The target is a YARHG domain-containing protein from Cyanobacteriota: MEGKSDFELDVLRNSVFARYGRRFDRTDLQAYFDSQTWYEPRYSPSQFPNNQLTDLEKSNAQFILDYQKNQ

The starting binder is a nanobody (VHH): QVQLQESGGGSVQAGGSLKLSCAASGRIRFLYLMGWFRQAPGQDREFVATIDLDGGTNYADSVKGRFTISRDNAKNTGYLQMNSLKPEDTAVYYCAATTRIFASGEEDYDYWGQGTQVTVSS

Co-folded model of the target and the binder:
Amino acid sequence: MEGKSDFELDVLRNSVFARYGRRFDRTDLQAYFDSQTWYEPRYSPSQFPNNQLTDLEKSNAQFILDYQKNQ
Amino acid sequence: QVQLQESGGGSVQAGGSLKLSCAASGRIRFLYLMGWFRQAPGQDREFVATIDLDGGTNYADSVKGRFTISRDNAKNTGYLQMNSLKPEDTAVYYCAATTRIFASGEEDYDYWGQGTQVTVSS
């Protein structure tokens, strides 16, 4: 995680949501994931069921956020 | 460390609108979840709405379609636009926030405002 920009960290943190088809109101994030061939948007942010994520995926997202918070 | 201050509460006739604000101050880079809870007299505090750092929102069923949560991350300020207000929306509204991505209940919110009264007359 050292050497990554704030945006790269935002992308990494949000990749677990994008894997399950979450859309993003942040236009920079939405543009990034729209450019990925694997991305299949399914849910608005408000409709996204967090229970699709595994505990490991949730922990990884939280770890990245905690890293960003401490920078 | 972090202080939350609500504003925008008041009295309104049924069918009216109010916009609440929650300003965060203190030593914090950002808050992941900002949300609103409310408590009517004699009732448990209940979840109203939440918004995450990346724009995800969630609403209690009782307010869906009438309330809109938003935030300005540059100002660390959250907003709750309340439309089509009903007398049953009368409550003290509390702003709450946390750095946790996955909060399951009010116990997971680290920071709380003092509350602002919203009164909706029939």

The largely helical site has a charged patch, with target R13, R22 and R26, and a more hydrophobic stretch around target F17, L53, A61 and L65. The binder's CDR2 faces the arginines, CDR3 lies against the hydrophobic stretch, and CDR1 meets target D6, L65, Q68 and K69. Residues are numbered sequentially along each chain, not by an antibody scheme. All structures and effects on binding are computed, and none has been tested by experiment.

## Step 1: F102->Q

As a variant of the starting design, our first running best, F102->Q is predicted to be a much weaker binder. In CDR3, the binder's F102 nestles among target F17, N50, L53 and K58. With glutamine, no reliable complex emerges. A flexible, polar amide is probably a poor substitute for a ring that buries itself against aromatic and aliphatic neighbors.

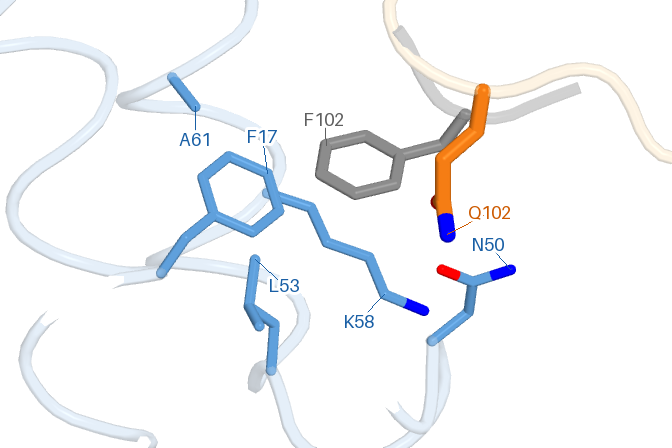
F102->Q beside target F17, N50, L53 and K58, with the old side chain gray, the new one orange and target residues blue. Each close-up shows one of several predicted models, with close polar atoms joined by dashes; only those that persist from model to model count as bonds in the text.

## Step 2: I101->L

I101->L probably makes a worse binder, according to the prediction. The binder's I101, also in CDR3, rests against target R13, A61, Q62 and L65, and its backbone hydrogen-bonds to Q62. The leucine variant cannot be placed with confidence. Leucine is equally large and similarly hydrophobic but branches one carbon farther out, which suggests that shape matters here.

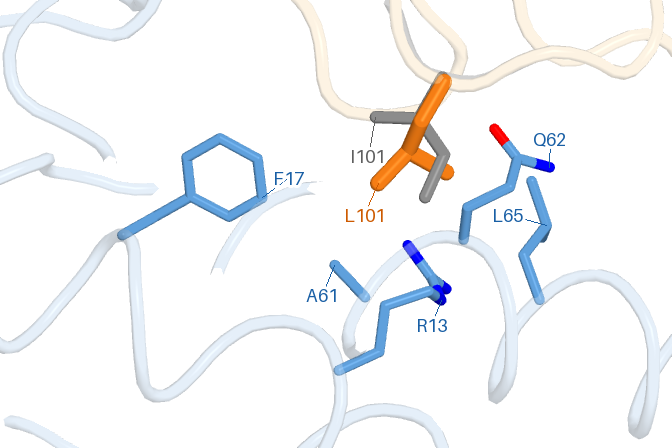
I101->L among target R13, F17, A61, Q62 and L65.

## Step 3: Y32->L + I101->P

Y32->L + I101->P appears to impair modeled binding severely. The binder's Y32, in CDR1, leans on target L65, as does I101, and the double variant has no dependable binding geometry. Leucine removes an aromatic surface, while proline constrains the backbone and loses its amide hydrogen. Either swap could be responsible.

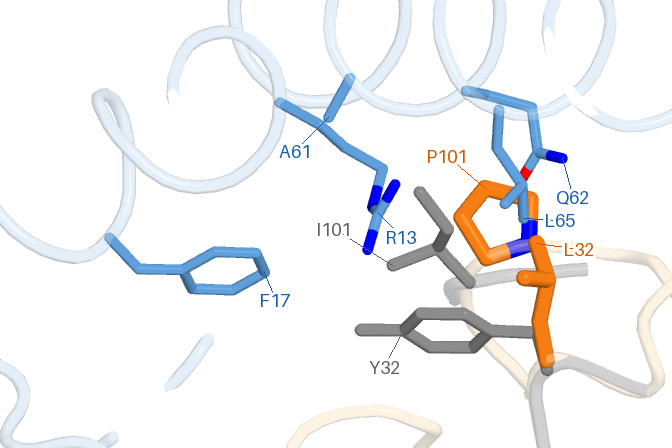
Y32->L + I101->P laid onto the earlier design's pose, near target R13, F17, Q62 and L65.

## Step 4: D54->S

If we introduce D54->S, we can expect much looser binding. In CDR2, the binder's D54 forms salt bridges with target R13 and R26, hydrogen-bonds to N14 and touches L29. The serine variant finds no convincing position on the target. A short, neutral hydroxyl presumably cannot replace a carboxylate shared between two arginines.

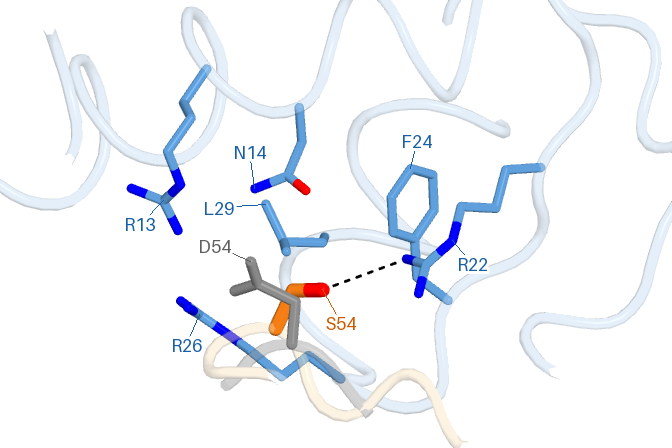
D54->S near target R13, N14, R26 and L29.

## Step 5: T57->A

Our calculations indicate that T57->A is roughly neutral toward complex formation. The binder's T57, in CDR2, only grazes target P45 and S46, and alanine still brushes S46. Threonine's hydroxyl and methyl groups seem to contribute little at this edge. The starting design remains the running best.

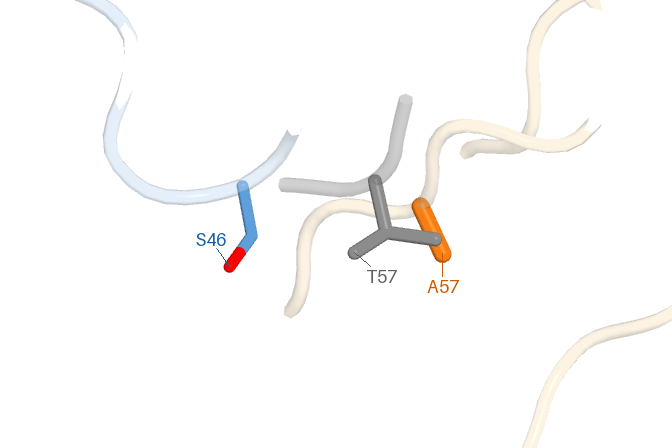
T57->A next to target S46.

## Step 6: I101->Y

Compared with the running best, I101->Y is a weaker binder in the prediction. Isoleucine's fit against target R13, A61, Q62 and L65 gives way to an uncertain placement. Tyrosine may be too bulky for the space. Together with the leucine result, this points to a position that needs a particular shape.

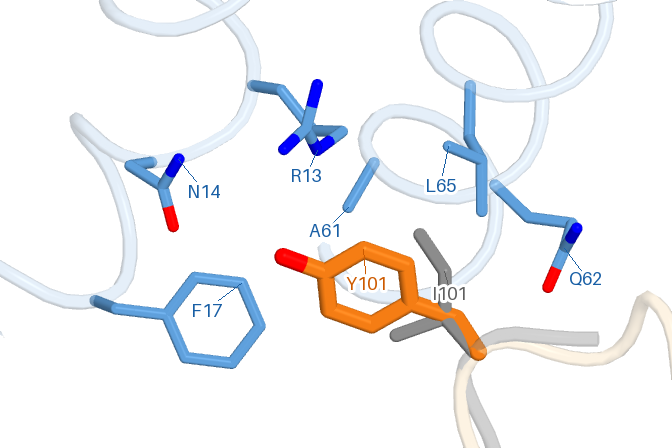
I101->Y among target R13, F17, A61, Q62 and L65.

## Step 7: G56->R + F102->Y

G56->R + F102->Y is likely a far worse binder, by calculation. The binder's G56, in CDR2, lies just within reach of target R22 and P45, while F102 sits against F17 and L53. The variant yields no trustworthy complex. Arginine could crowd or repel target R22, and tyrosine could force a hydroxyl into a snug space, but the two effects cannot be separated.

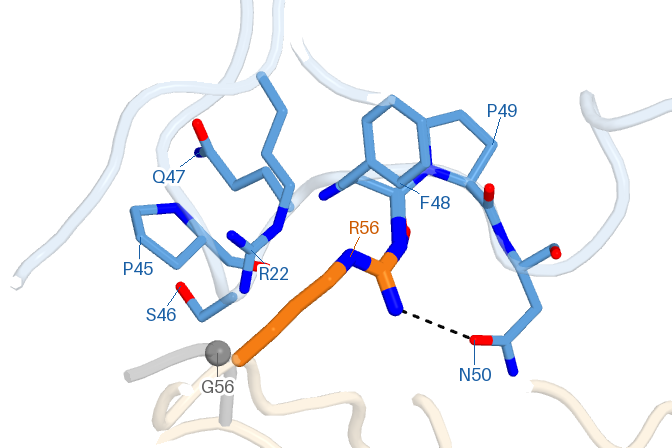
G56->R near target R22, P45 and S46.

## Step 8: D54->E + G56->S

D54->E + G56->S appears to improve predicted binding greatly. The binder's E54 keeps both salt bridges to target R13 and R26, and its longer chain now lies along R26. It gives up the contacts with N14 and L29 and approaches the like-charged target D10. Where glycine made only glancing contact, the binder's S56 hydrogen-bonds to target R22 and D25 and rests on P45.

Adding polar contacts while preserving the charge pairing plausibly explains the gain, though neither swap is tried alone. Both enter the running best.

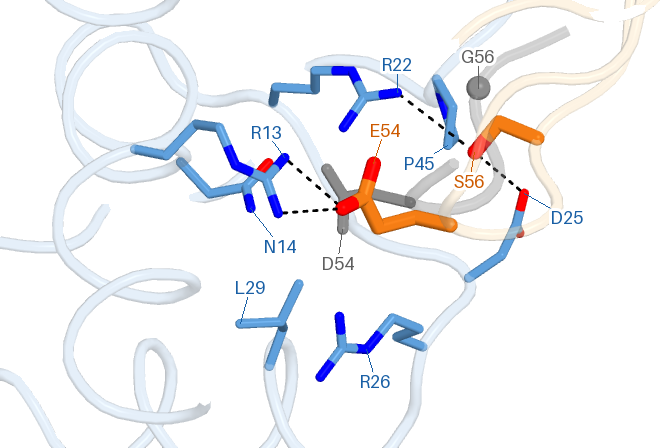
D54->E + G56->S with target R13, R22, D25, R26 and P45.

## Step 9: R29->Y + D52->N

With R29->Y + D52->N, we can expect far looser binding. The binder's R29, in CDR1, initially paired with target D6, but in the running best it lies against K69 and hydrogen-bonds to the backbone of Q71. The binder's D52, in CDR2, makes a salt bridge with target R22. The variant has no well-defined bound arrangement. Asparagine keeps aspartate's shape without its charge, a plausible cost, although replacing a flexible arginine with a ring may matter too.

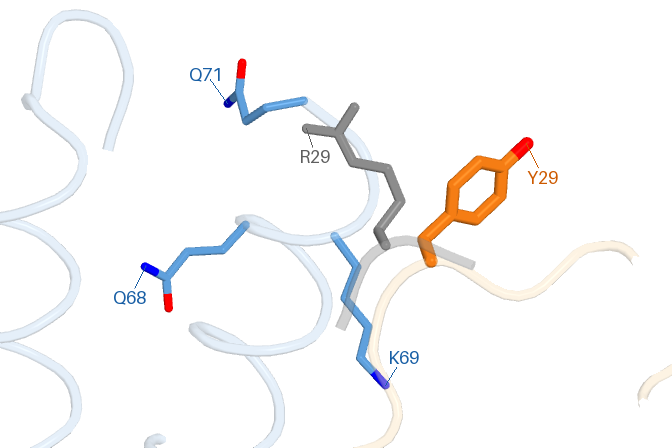
R29->Y near target Q68, K69 and Q71.

## Step 10: T99->D

The calculations indicate that T99->D strongly favors complex formation. In CDR3, the binder's T99 touches target K69 and makes a backbone hydrogen bond to Q62. Aspartate preserves both and adds a salt bridge with K69. As this is a single swap, the new charge pair is the likely source of the gain. D99 joins the running best.

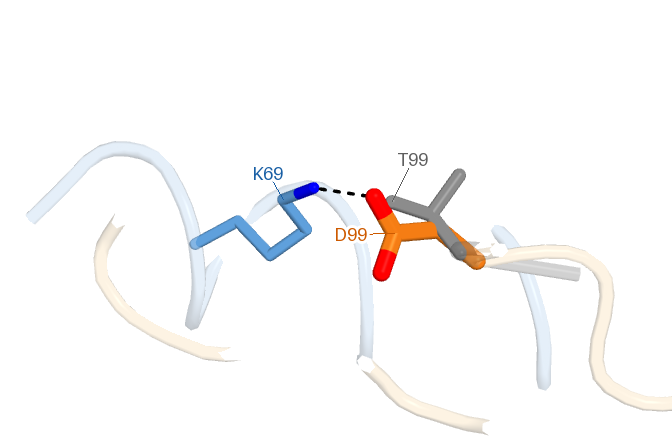
T99->D beside target K69.

## Step 11: D99->P

Relative to the running best, D99->P is predicted to be a much weaker binder. The backbone hydrogen bond to target Q62 survives, but both the salt bridge and the packing with K69 disappear. The binder's F30 also loses touch with target Q68. Proline's ring folds back onto its own backbone, so it probably offers K69 little and may shift the neighboring CDR1.

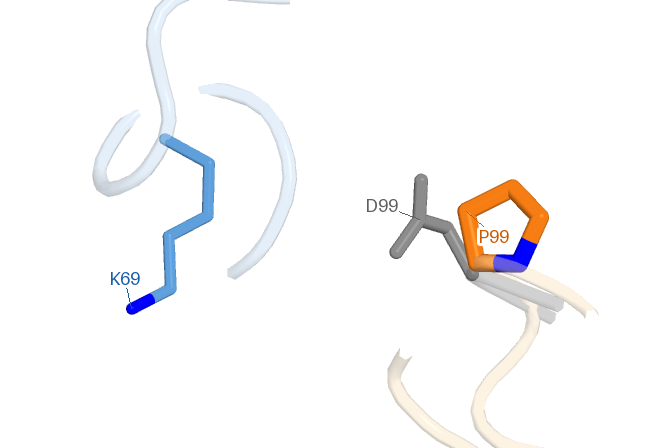
D99->P beside target K69.

## Step 12: D99->K

D99->K probably gives a worse binder in the model. Lysine retains the backbone bond to target Q62 but makes no contact with K69, as we might expect of two positive charges. Farther away, the binder's F30 parts from target Q68 and its S56 from P45, suggesting a wider shift in the fit.

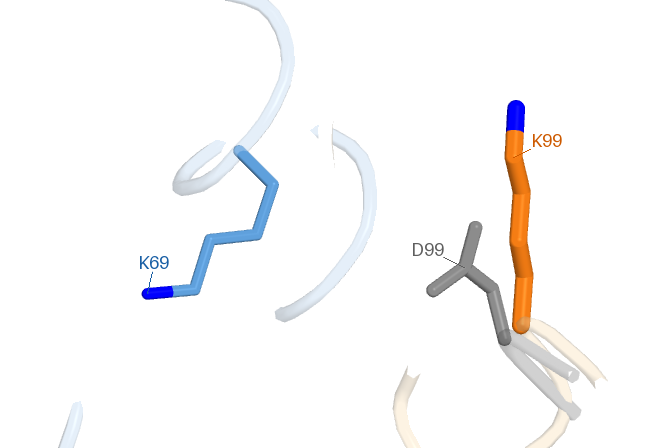
D99->K beside target K69.

## Step 13: N58->Y + D99->L

N58->Y + D99->L appears to improve computed binding. In CDR2, the binder's N58 rests on target S46. Tyrosine keeps that contact, extends over P45 and hydrogen-bonds to R22, a good use of a flat ring with a polar tip. The binder's L99 gives up the salt bridge but still lies against target K69, presumably along its hydrocarbon stem, and keeps the backbone bond to Q62.

The tyrosine may more than repay the lost charge pair, so we cannot say that leucine itself beats aspartate. Both swaps pass into the running best.

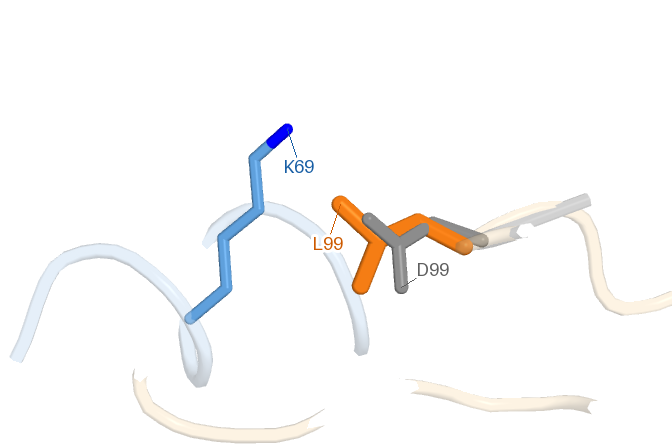
D99->L beside target K69.

## Step 14: L99->I

If we introduce L99->I, the model predicts looser binding. Isoleucine holds the backbone bond to target Q62 but loses contact with K69. The binder's R29 also loses its hydrogen bond to the backbone of target Q68 and its packing against K69 and Q71. As with proline and lysine, a poorer outcome accompanies the loss of K69, suggesting that hydrophobicity is not enough unless the side chain meets that residue.

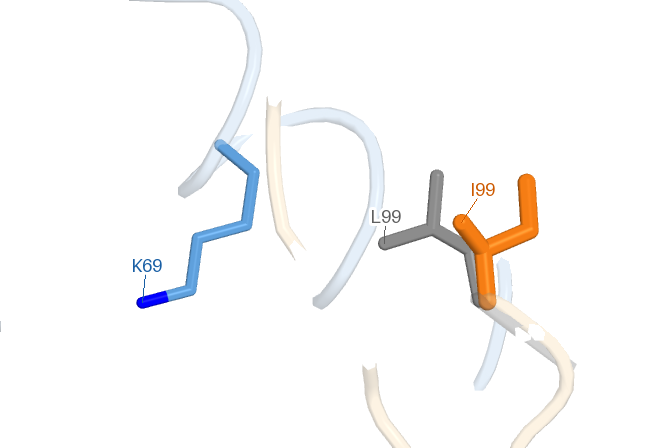
L99->I beside target K69.

## Step 15: S56->Y

Our calculations indicate that S56->Y strongly disfavors complex formation. Tyrosine still touches target P45 but lacks serine's hydrogen bond to D25. The damage spreads: the binder's Y58 loses target R22 and S46, and its I101 loses a contact with target F17. A large ring probably pushes the binder out of register where a small hydroxyl fits.

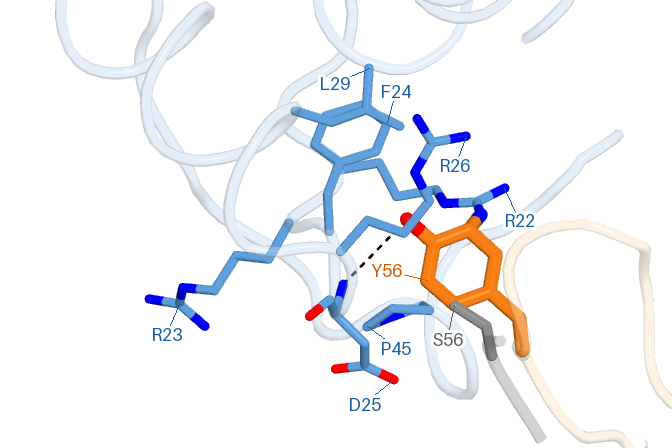
S56->Y near target R22, D25, R26 and P45.

## Step 16: E54->K + S56->Y

As a variant of the running best, E54->K + S56->Y is expected to be a far weaker binder. No credible complex remains. Lysine would remove the like-charge clash with target D10, but it puts a positive charge where glutamate bridged R13 and R26. Because S56->Y is already very costly alone, lysine's share is unknown.

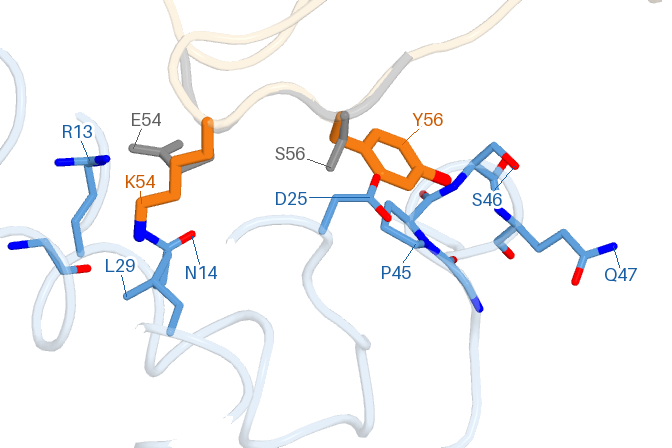
E54->K + S56->Y laid onto the earlier design's pose, near target D10, R13, D25 and P45.

## What the target favors

The best design comes from step 13 and carries D54->E + G56->S + N58->Y + T99->L relative to the start. It is predicted to bind far better than the starting nanobody, with a confidently modeled interface.

Its sequence is: QVQLQESGGGSVQAGGSLKLSCAASGRIRFLYLMGWFRQAPGQDREFVATIDLEGSTYYADSVKGRFTISRDNAKNTGYLQMNSLKPEDTAVYYCAATLRIFASGEEDYDYWGQGTQVTVSS

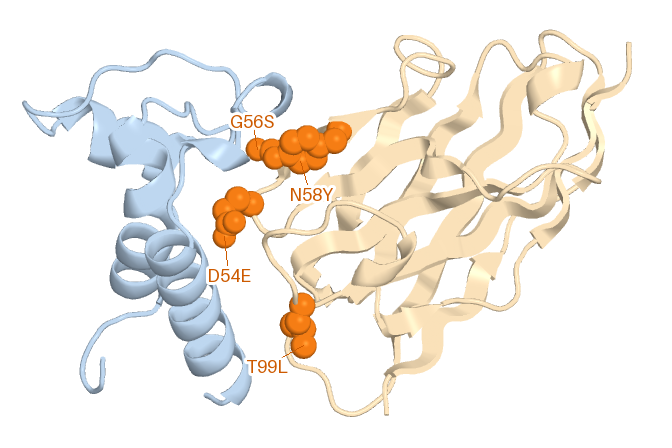
The final complex, with the target pale blue, the binder pale orange and side chains that differ from the start as orange spheres.

At the target's charged patch, the predictions favor an acid at binder position 54 to bridge R13 and R26, and probably another at 52 for R22. A small hydroxyl at binder position 56 suits target D25, while tyrosine at 58 covers P45 and S46 and reaches R22. Binder position 57 tolerates alanine.

On the hydrophobic stretch, they favor the binder's original I101 and F102, both against target F17. Binder position 99 does best when it engages target K69, through aspartate's charge or leucine's packing. In CDR1, the binder's R29, F30 and Y32 cover the target from L65 to Q71, though none is varied alone.

The predictions argue against removing the negative charge at binder position 54, adding bulk at 56, reshaping 101, putting a polar amide at 102, or giving 99 a side chain that misses target K69, as proline, lysine and isoleucine do.